# Mutating a minibinder against Veillonella DNA protection during starvation protein

The target is the DNA protection during starvation protein from Veillonella.

Target sequence: MKNVAQVNQYLADLSVWNVKLHNLHFNVTGPQFKSIHEYLESIYDEAFDYFDAVAEHVKMQGEFPLVNSVEYAKLAKIGELGQEDVPQHKVIEILLKDFKYMKDQAAAIREAAGEEDNFLLSNMMEDHIEYYVKQIWFIESMLK

Starting binder: QFFFFSQKARNARLVRQYKKQMQYLKSEEDKREMERLLQQLLNAESKAERRRTLRAIRRLLYQ

This is the structural model for those sequences.
């Protein structure tokens, strides 16, 4: 695997994002609290499943995935949050930015995996992109 | 609503996504096992069952 650094970046971002999604899940406020609270749960469950699959892919390719919270804090580029209530319209805006960022990370890994004929990783990233694109479309439609 | 993604809908999406990977299995025996695992995934009723099944699918793909 030539782009282990990209994959480790994505693992770091998925891990940090999982915590961020829990922060939003706990702190969202507004009349649609229940709906958005449950949507956020679906997202962090998805993010965990992606983390698990990517880390296992690295391991099954004969390498050690980066699995270290201190290193994740240094590597992750996804924006983090403070300790405060977040009104529901802000949650949706944050999610849109995050889905776009995660999509771009998955797209870069897909490109590199395709160049190496790493079909399993390339196809996995296509599946991640499909999910992110669908969420982006859904959220953008809500905001118009 | 559309914010409430059912476990059934998620299972169906995952089945569709992993079904595309059958082309990389080398034997008819492995393809039959994948079909069994995909049916198990479609019918999964818990997060734990889904994750266990997904790990079995990945194990088959990476053998």
């Amino acid at each position: 695997m030539k782009n282990v650094a990209q994959v480790n970046q994505y693992l770091a971002d998925l891990s940090v994002w999982n915590v961020k999604l829990h922060n939003l899940h706990f702190n969202v406020t507004g009349p649609q609290f229940k709906s958005i609270h449950e949507y956020l749960e679906s997202i962090y469950d998805e993010a965990f499943d992606y983390f698990d699959a990517v880390a296992e892919h690295v391991k099954m390719q004969g390498e050690f995935p980066l699995v270290n919270s201190v290193e994740y804090a240094k590597l992750a580029k996804i924006g983090e949050l403070g300790q405060e209530d977040v009104p529901q319209h802000k949650v949706i805006e944050i999610l849109l930015k995050d889905f776009k960022y995660m999509k771009d990370q998955a797209a870069a890994i897909r490109e590199a995996a395709g160049e190496e004929d790493n079909f399993l990783l390339s196809n996995m990233m296509e599946d991640h992109i499909e999910y992110y694109v669908k969420q982006i479309w859904f959220i953008e439609s809500m905001l118009k | 609503q559309f914010f409430f993604f059912s476990q059934k809908a998620r299972n169906a999406r995952l089945v569709r996504q992993y079904k595309k990977q059958m082309q990389y299995l080398k034997s008819e025996e492995d393809k039959r096992e994948m079909e069994r695992l995909l049916q198990q995934l479609l019918n999964a009723e818990s997060k734990a069952e889904r994750r266990r099944t997904l790990r079995a699918i990945r194990r088959l793909l990476y053998q």

All structures and changes in binding here come from computation, not experiment.

## L54M

Binder residue L54, in helix 3, makes no consistent contact with the target. The methionine mutant ranks higher than the starting design and becomes the reference.

M54 packs against target D49, while binder R10 loses its hydrogen bond to the backbone of target D45. The longer, more flexible side chain probably reaches a surface that branched leucine cannot.

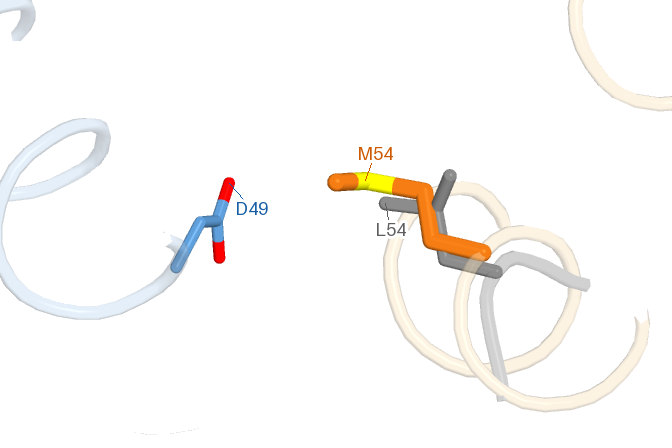
L54M beside target D49, with the old side chain in gray, the new one in orange and the target residue in blue. Here and below, any dashes link polar atoms that lie close in one sampled model; some don't hold up in repeat predictions, and the text doesn't count them.

## K20E

In helix 1, binder K20 forms a salt bridge with target D127. Reversing its charge brings a large predicted loss.

The mutant cannot be placed reliably on the target, so its contacts are unknown. A likely cause is that glutamate replaces attraction with repulsion at an acidic patch. K20 stays.

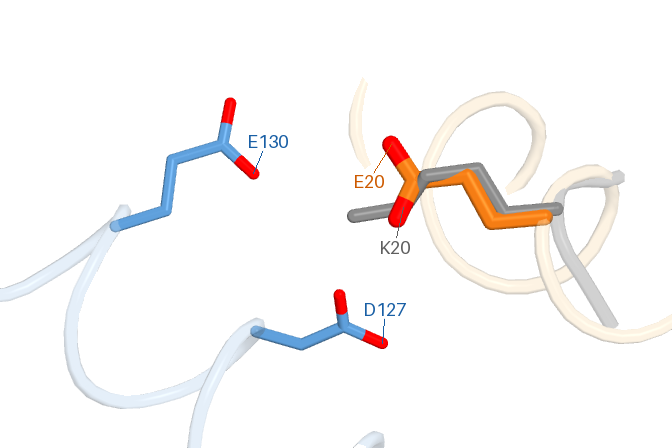
K20E overlaid on the reference pose, with target D127 and E130.

## Q17M

Binder Q17, also in helix 1, lies against target D127 and hydrogen-bonds to E130. With methionine here, predicted affinity is lower, and the reference stands.

M17 still touches D127 but has no amide to bond with E130. Binder R13 picks up contacts with target Y50 and D127, but the binder loses K20's salt bridge, Y24's hydrogen bond and M54's packing. Both the missing amide and this reshuffling may contribute.

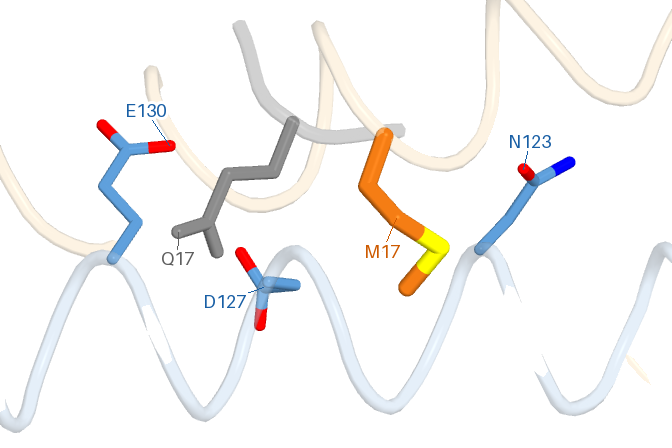
Q17M with target N123, D127 and E130.

## F5L

Near the start of helix 1, binder F5 rests against target Y39 and F138. The leucine mutant ranks about level with the reference and is not kept.

L5 has no persistent partner on the target, which suggests that the aromatic contacts at this position add little.

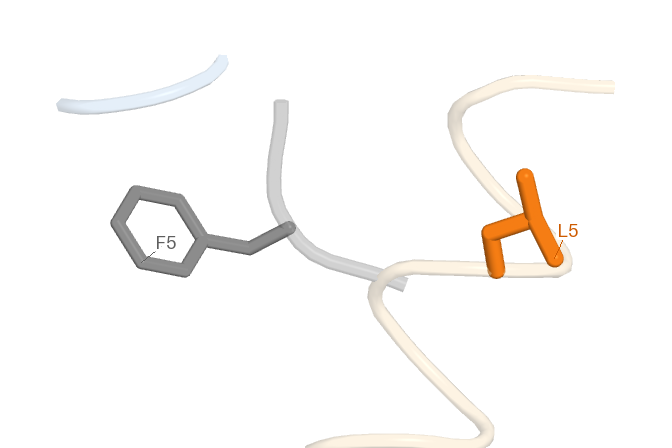
F5L, with the old binder superimposed on the new pose and no target residue near enough to draw.

## R16W

Binder R16 reaches from helix 1 to form a salt bridge with target E130. Swapping in tryptophan makes the design rank far lower, so arginine stays.

No dependable bound structure emerges. Losing the charge pair is a plausible cause, and the bulky ring may also be hard to accommodate.

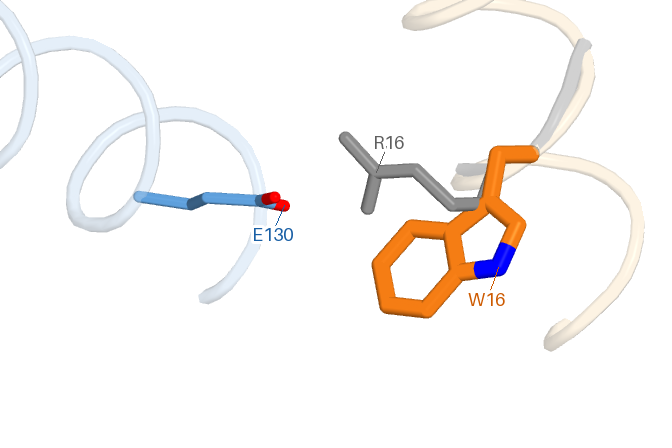
R16W placed on the reference pose, beside target E130.

## Q17K

This mutation puts lysine in place of binder Q17, which contacts target D127 and E130. The result is a large predicted loss, and the mutant is dropped.

K17 packs against D127, but loses the E130 hydrogen bond and forms no salt bridge with either acid. New contacts from binder R10 to the target's D45 backbone and from binder K47 to target E41 do not compensate. Hydrogen-bond geometry seems to matter more here than complementary charge.

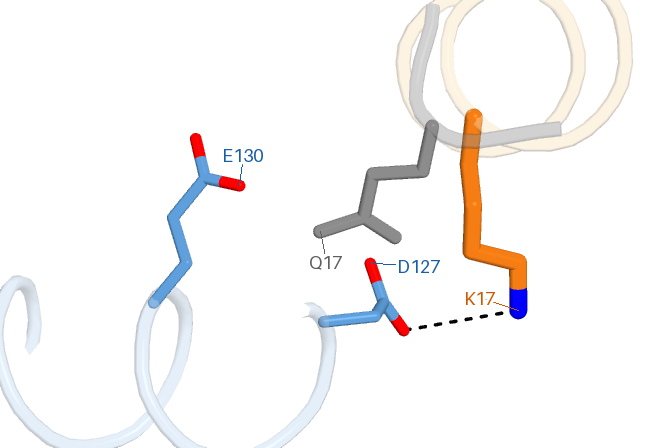
Q17K with target D127 and E130.

## Y24L

Farther along helix 1, binder Y24 sits against target F119 and hydrogen-bonds to N123. Leucine ranks lower and is not carried forward.

L24 gives up both contacts and touches target L120 instead, as does binder L61. A smaller aliphatic side chain apparently cannot replace the ring's reach toward F119, though the lost hydroxyl could also matter.

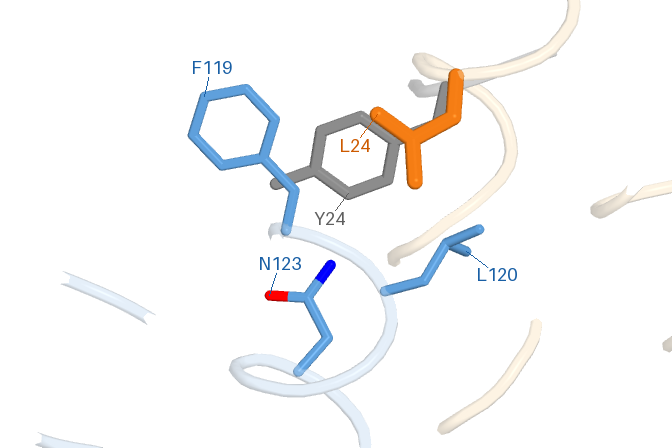
Y24L with target F119, L120 and N123.

## Q21N

Binder Q21, in helix 1, both packs against and hydrogen-bonds to target N123. Shortening it to asparagine gives a predicted gain, making L54M+Q21N the reference.

N21 keeps the hydrogen bond and now packs against target L120. Binder K20 adds a salt bridge to target E126, while binder Y24 loses its bond to N123. The shorter amide may let this stretch of helix settle more favorably, and Y24's hydrogen bond looks dispensable.

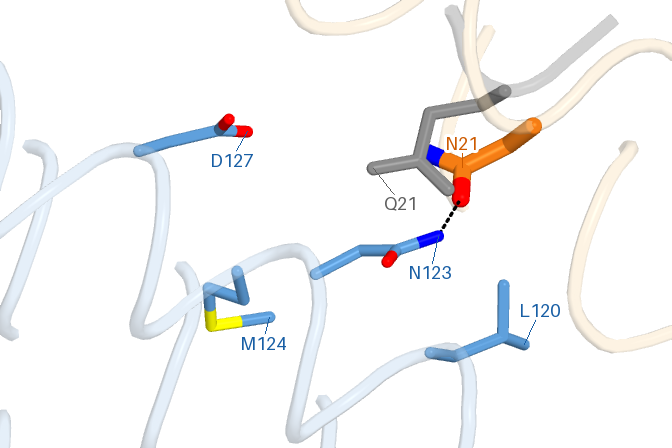
Q21N with target L120, N123, M124 and D127.

## Y24T

In the new reference, binder Y24 covers target F119 and L120. Predicted affinity is far lower with threonine, so tyrosine remains.

The mutant's binding mode is uncertain. Threonine is short and β-branched, so it probably covers this hydrophobic patch poorly and may weaken the helix. Together with Y24L, this points to a need for a large nonpolar surface.

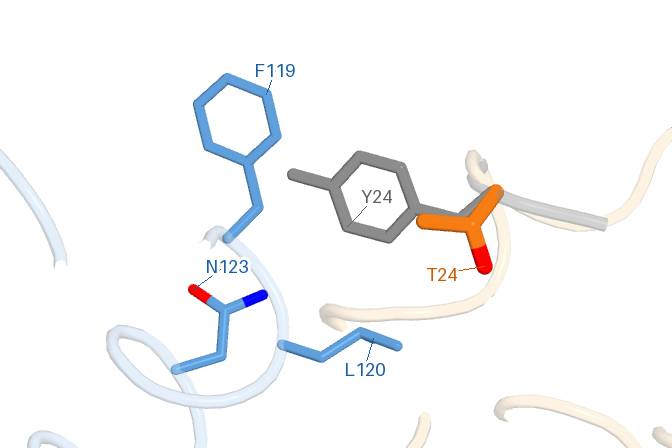
Y24T overlaid on the reference pose, with target F119, L120 and N123.

## K19Q

Binder K19 is in helix 1 but has no regular partner on the target. Glutamine leaves the ranking essentially unchanged and is not adopted.

Q19 does not engage the target either. Binder F3 and F4 gain packing against target I36 and F138, respectively, and binder Y24 loses touch with target L120. Unlike its neighbor K20, this lysine seems to contribute little through its charge.

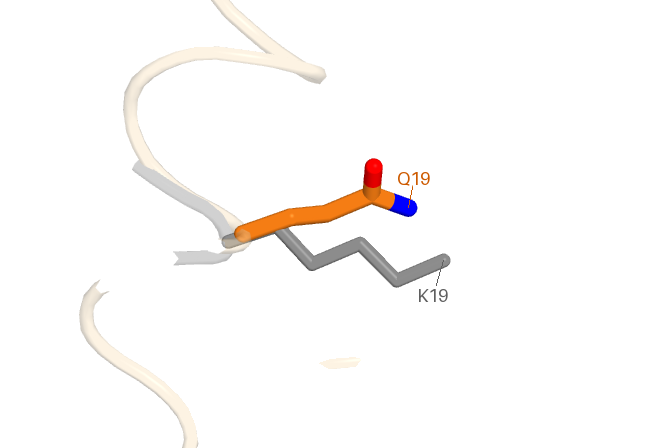
K19Q, with no target residue close enough to show.

## Q23K

Binder Q23, another helix 1 residue without a lasting target contact, becomes lysine. Predicted affinity is about the same, and the reference keeps glutamine.

K23 finds no partner. Binder F2 gains contacts with target I36, I92 and M142, while binder Y24 loses target L120. Extra positive charge appears to offer little when it meets no acid.

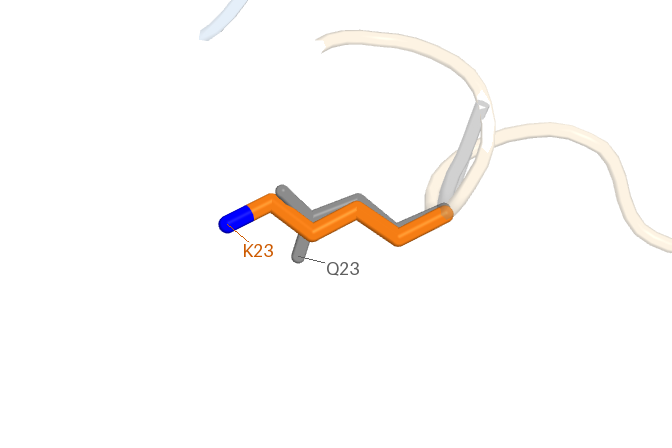
Q23K, with no target residue within drawing range.

## Q17Y

Tyrosine now replaces binder Q17, which touches target D127 and donates a hydrogen bond to E130. This mutant ranks far lower and is set aside.

Y17 packs against target E126, D127 and E130 and still hydrogen-bonds to E130, so its own contacts do not explain the drop. However, target D127 trades its salt bridge with binder K20 for one with binder R13. The ring may disturb the surrounding charge network, and all three substitutions suggest that glutamine's size and polarity matter together.

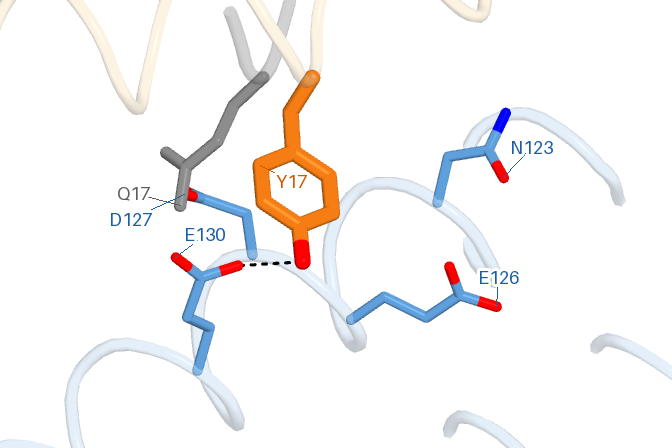
Q17Y with target N123, E126, D127 and E130.

## M34F

Binder M34 belongs to helix 2 and has no stable contact with the target. Phenylalanine produces no clear predicted gain or loss, so M34 stays.

F34 also remains out of the interface, which probably explains the tolerance. Elsewhere, binder F2 meets target M142, binder K20 meets target N123, and binder R51 stops packing against target D49.

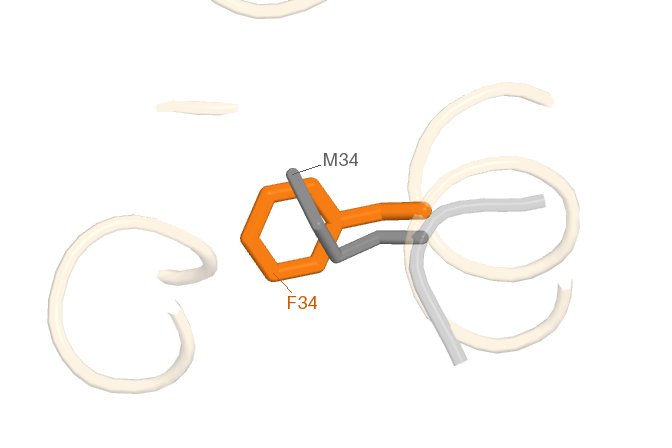
M34F, with no target residue near enough to include.

## R10A

From helix 1, binder R10 forms salt bridges with target E46 and D49. Trimming it to alanine lowers predicted affinity, and the reference is unchanged.

A10 makes no sustained contact with the target. The simplest reading is that those charge pairs help hold the binder in place.

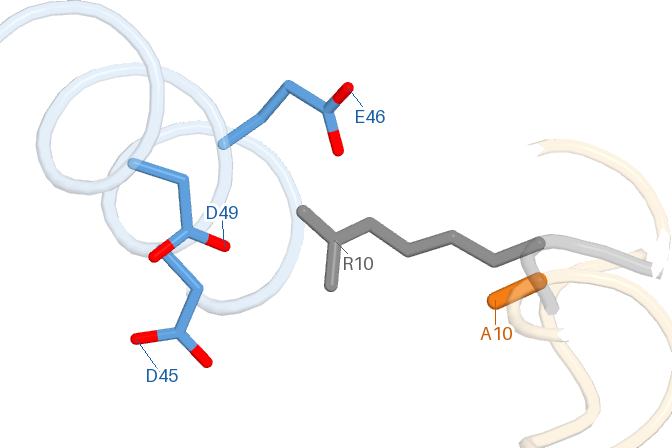
R10A with target D45, E46 and D49.

## R16K

Binder R16, the salt-bridge partner of target E130, changes to lysine. The mutant ranks lower and is not retained.

Although still positive, K16 holds no steady contact with the target. Arginine's longer reach and broad guanidinium group probably make the bridge possible, which also fits the loss with tryptophan.

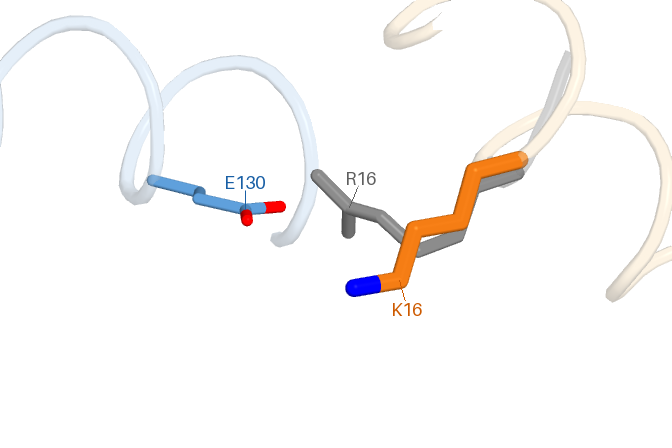
R16K with target E130.

## R58H

In helix 3, binder R58 forms salt bridges with target D52 and E56 and lies against A53. Histidine brings a predicted loss, so R58 is kept.

H58 still touches A53 and hydrogen-bonds to E56, but both salt bridges disappear. Being shorter and mostly neutral, histidine is presumably a poor match for a pair of acids.

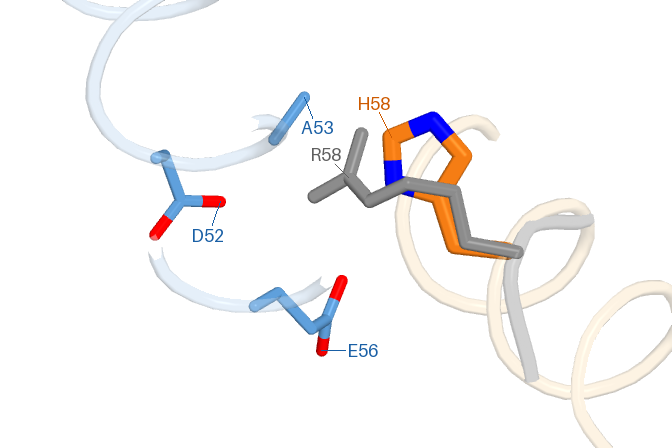
R58H with target D52, A53 and E56.

## L54M+Q21N and what the target wants

The best design is L54M+Q21N, which ranks far higher than the start and has a confidently modelled interface.

Final binder: QFFFFSQKARNARLVRQYKKNMQYLKSEEDKREMERLLQQLLNAESKAERRRTMRAIRRLLYQ

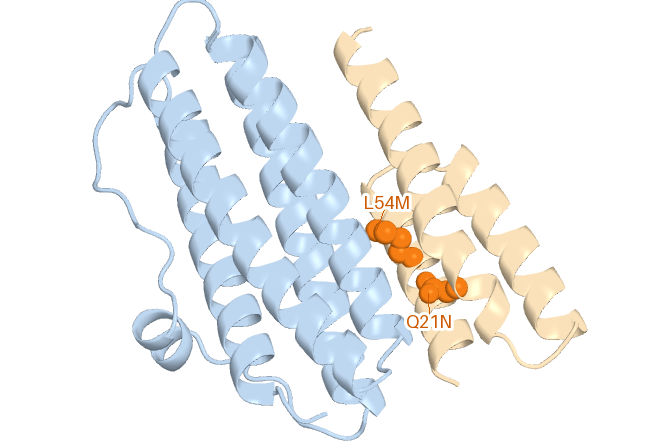
The final complex, with the target in pale blue, the binder in pale orange and the L54M and Q21N side chains as orange spheres.

The predictions favor a binder whose helices 1 and 3 present well-placed positive side chains to a largely acidic surface. Arginine is preferred at binder position 10 for target E46 and D49, at 16 for E130, and at 58 for D52 and E56, with lysine at 20 for E126 and D127. Binder R13, K47, R51 and R55 add salt bridges, and binder Y62 contacts target H57, M60 and L120, though no mutant tests these positions.

Among the uncharged binder residues, the favored choices are glutamine at 17 to hydrogen-bond with target E130, the shorter asparagine at 21 for target N123 and L120, a large aromatic at 24 over target F119 and L120, and a flexible methionine at 54 against target D49.

The predictions argue against an acid at binder position 20, replacing the tested arginines (even with lysine at 16), shrinking Y24, or putting longer or bulkier side chains at 17. The mutations tried at binder positions 5, 19, 23 and 34 make little predicted difference.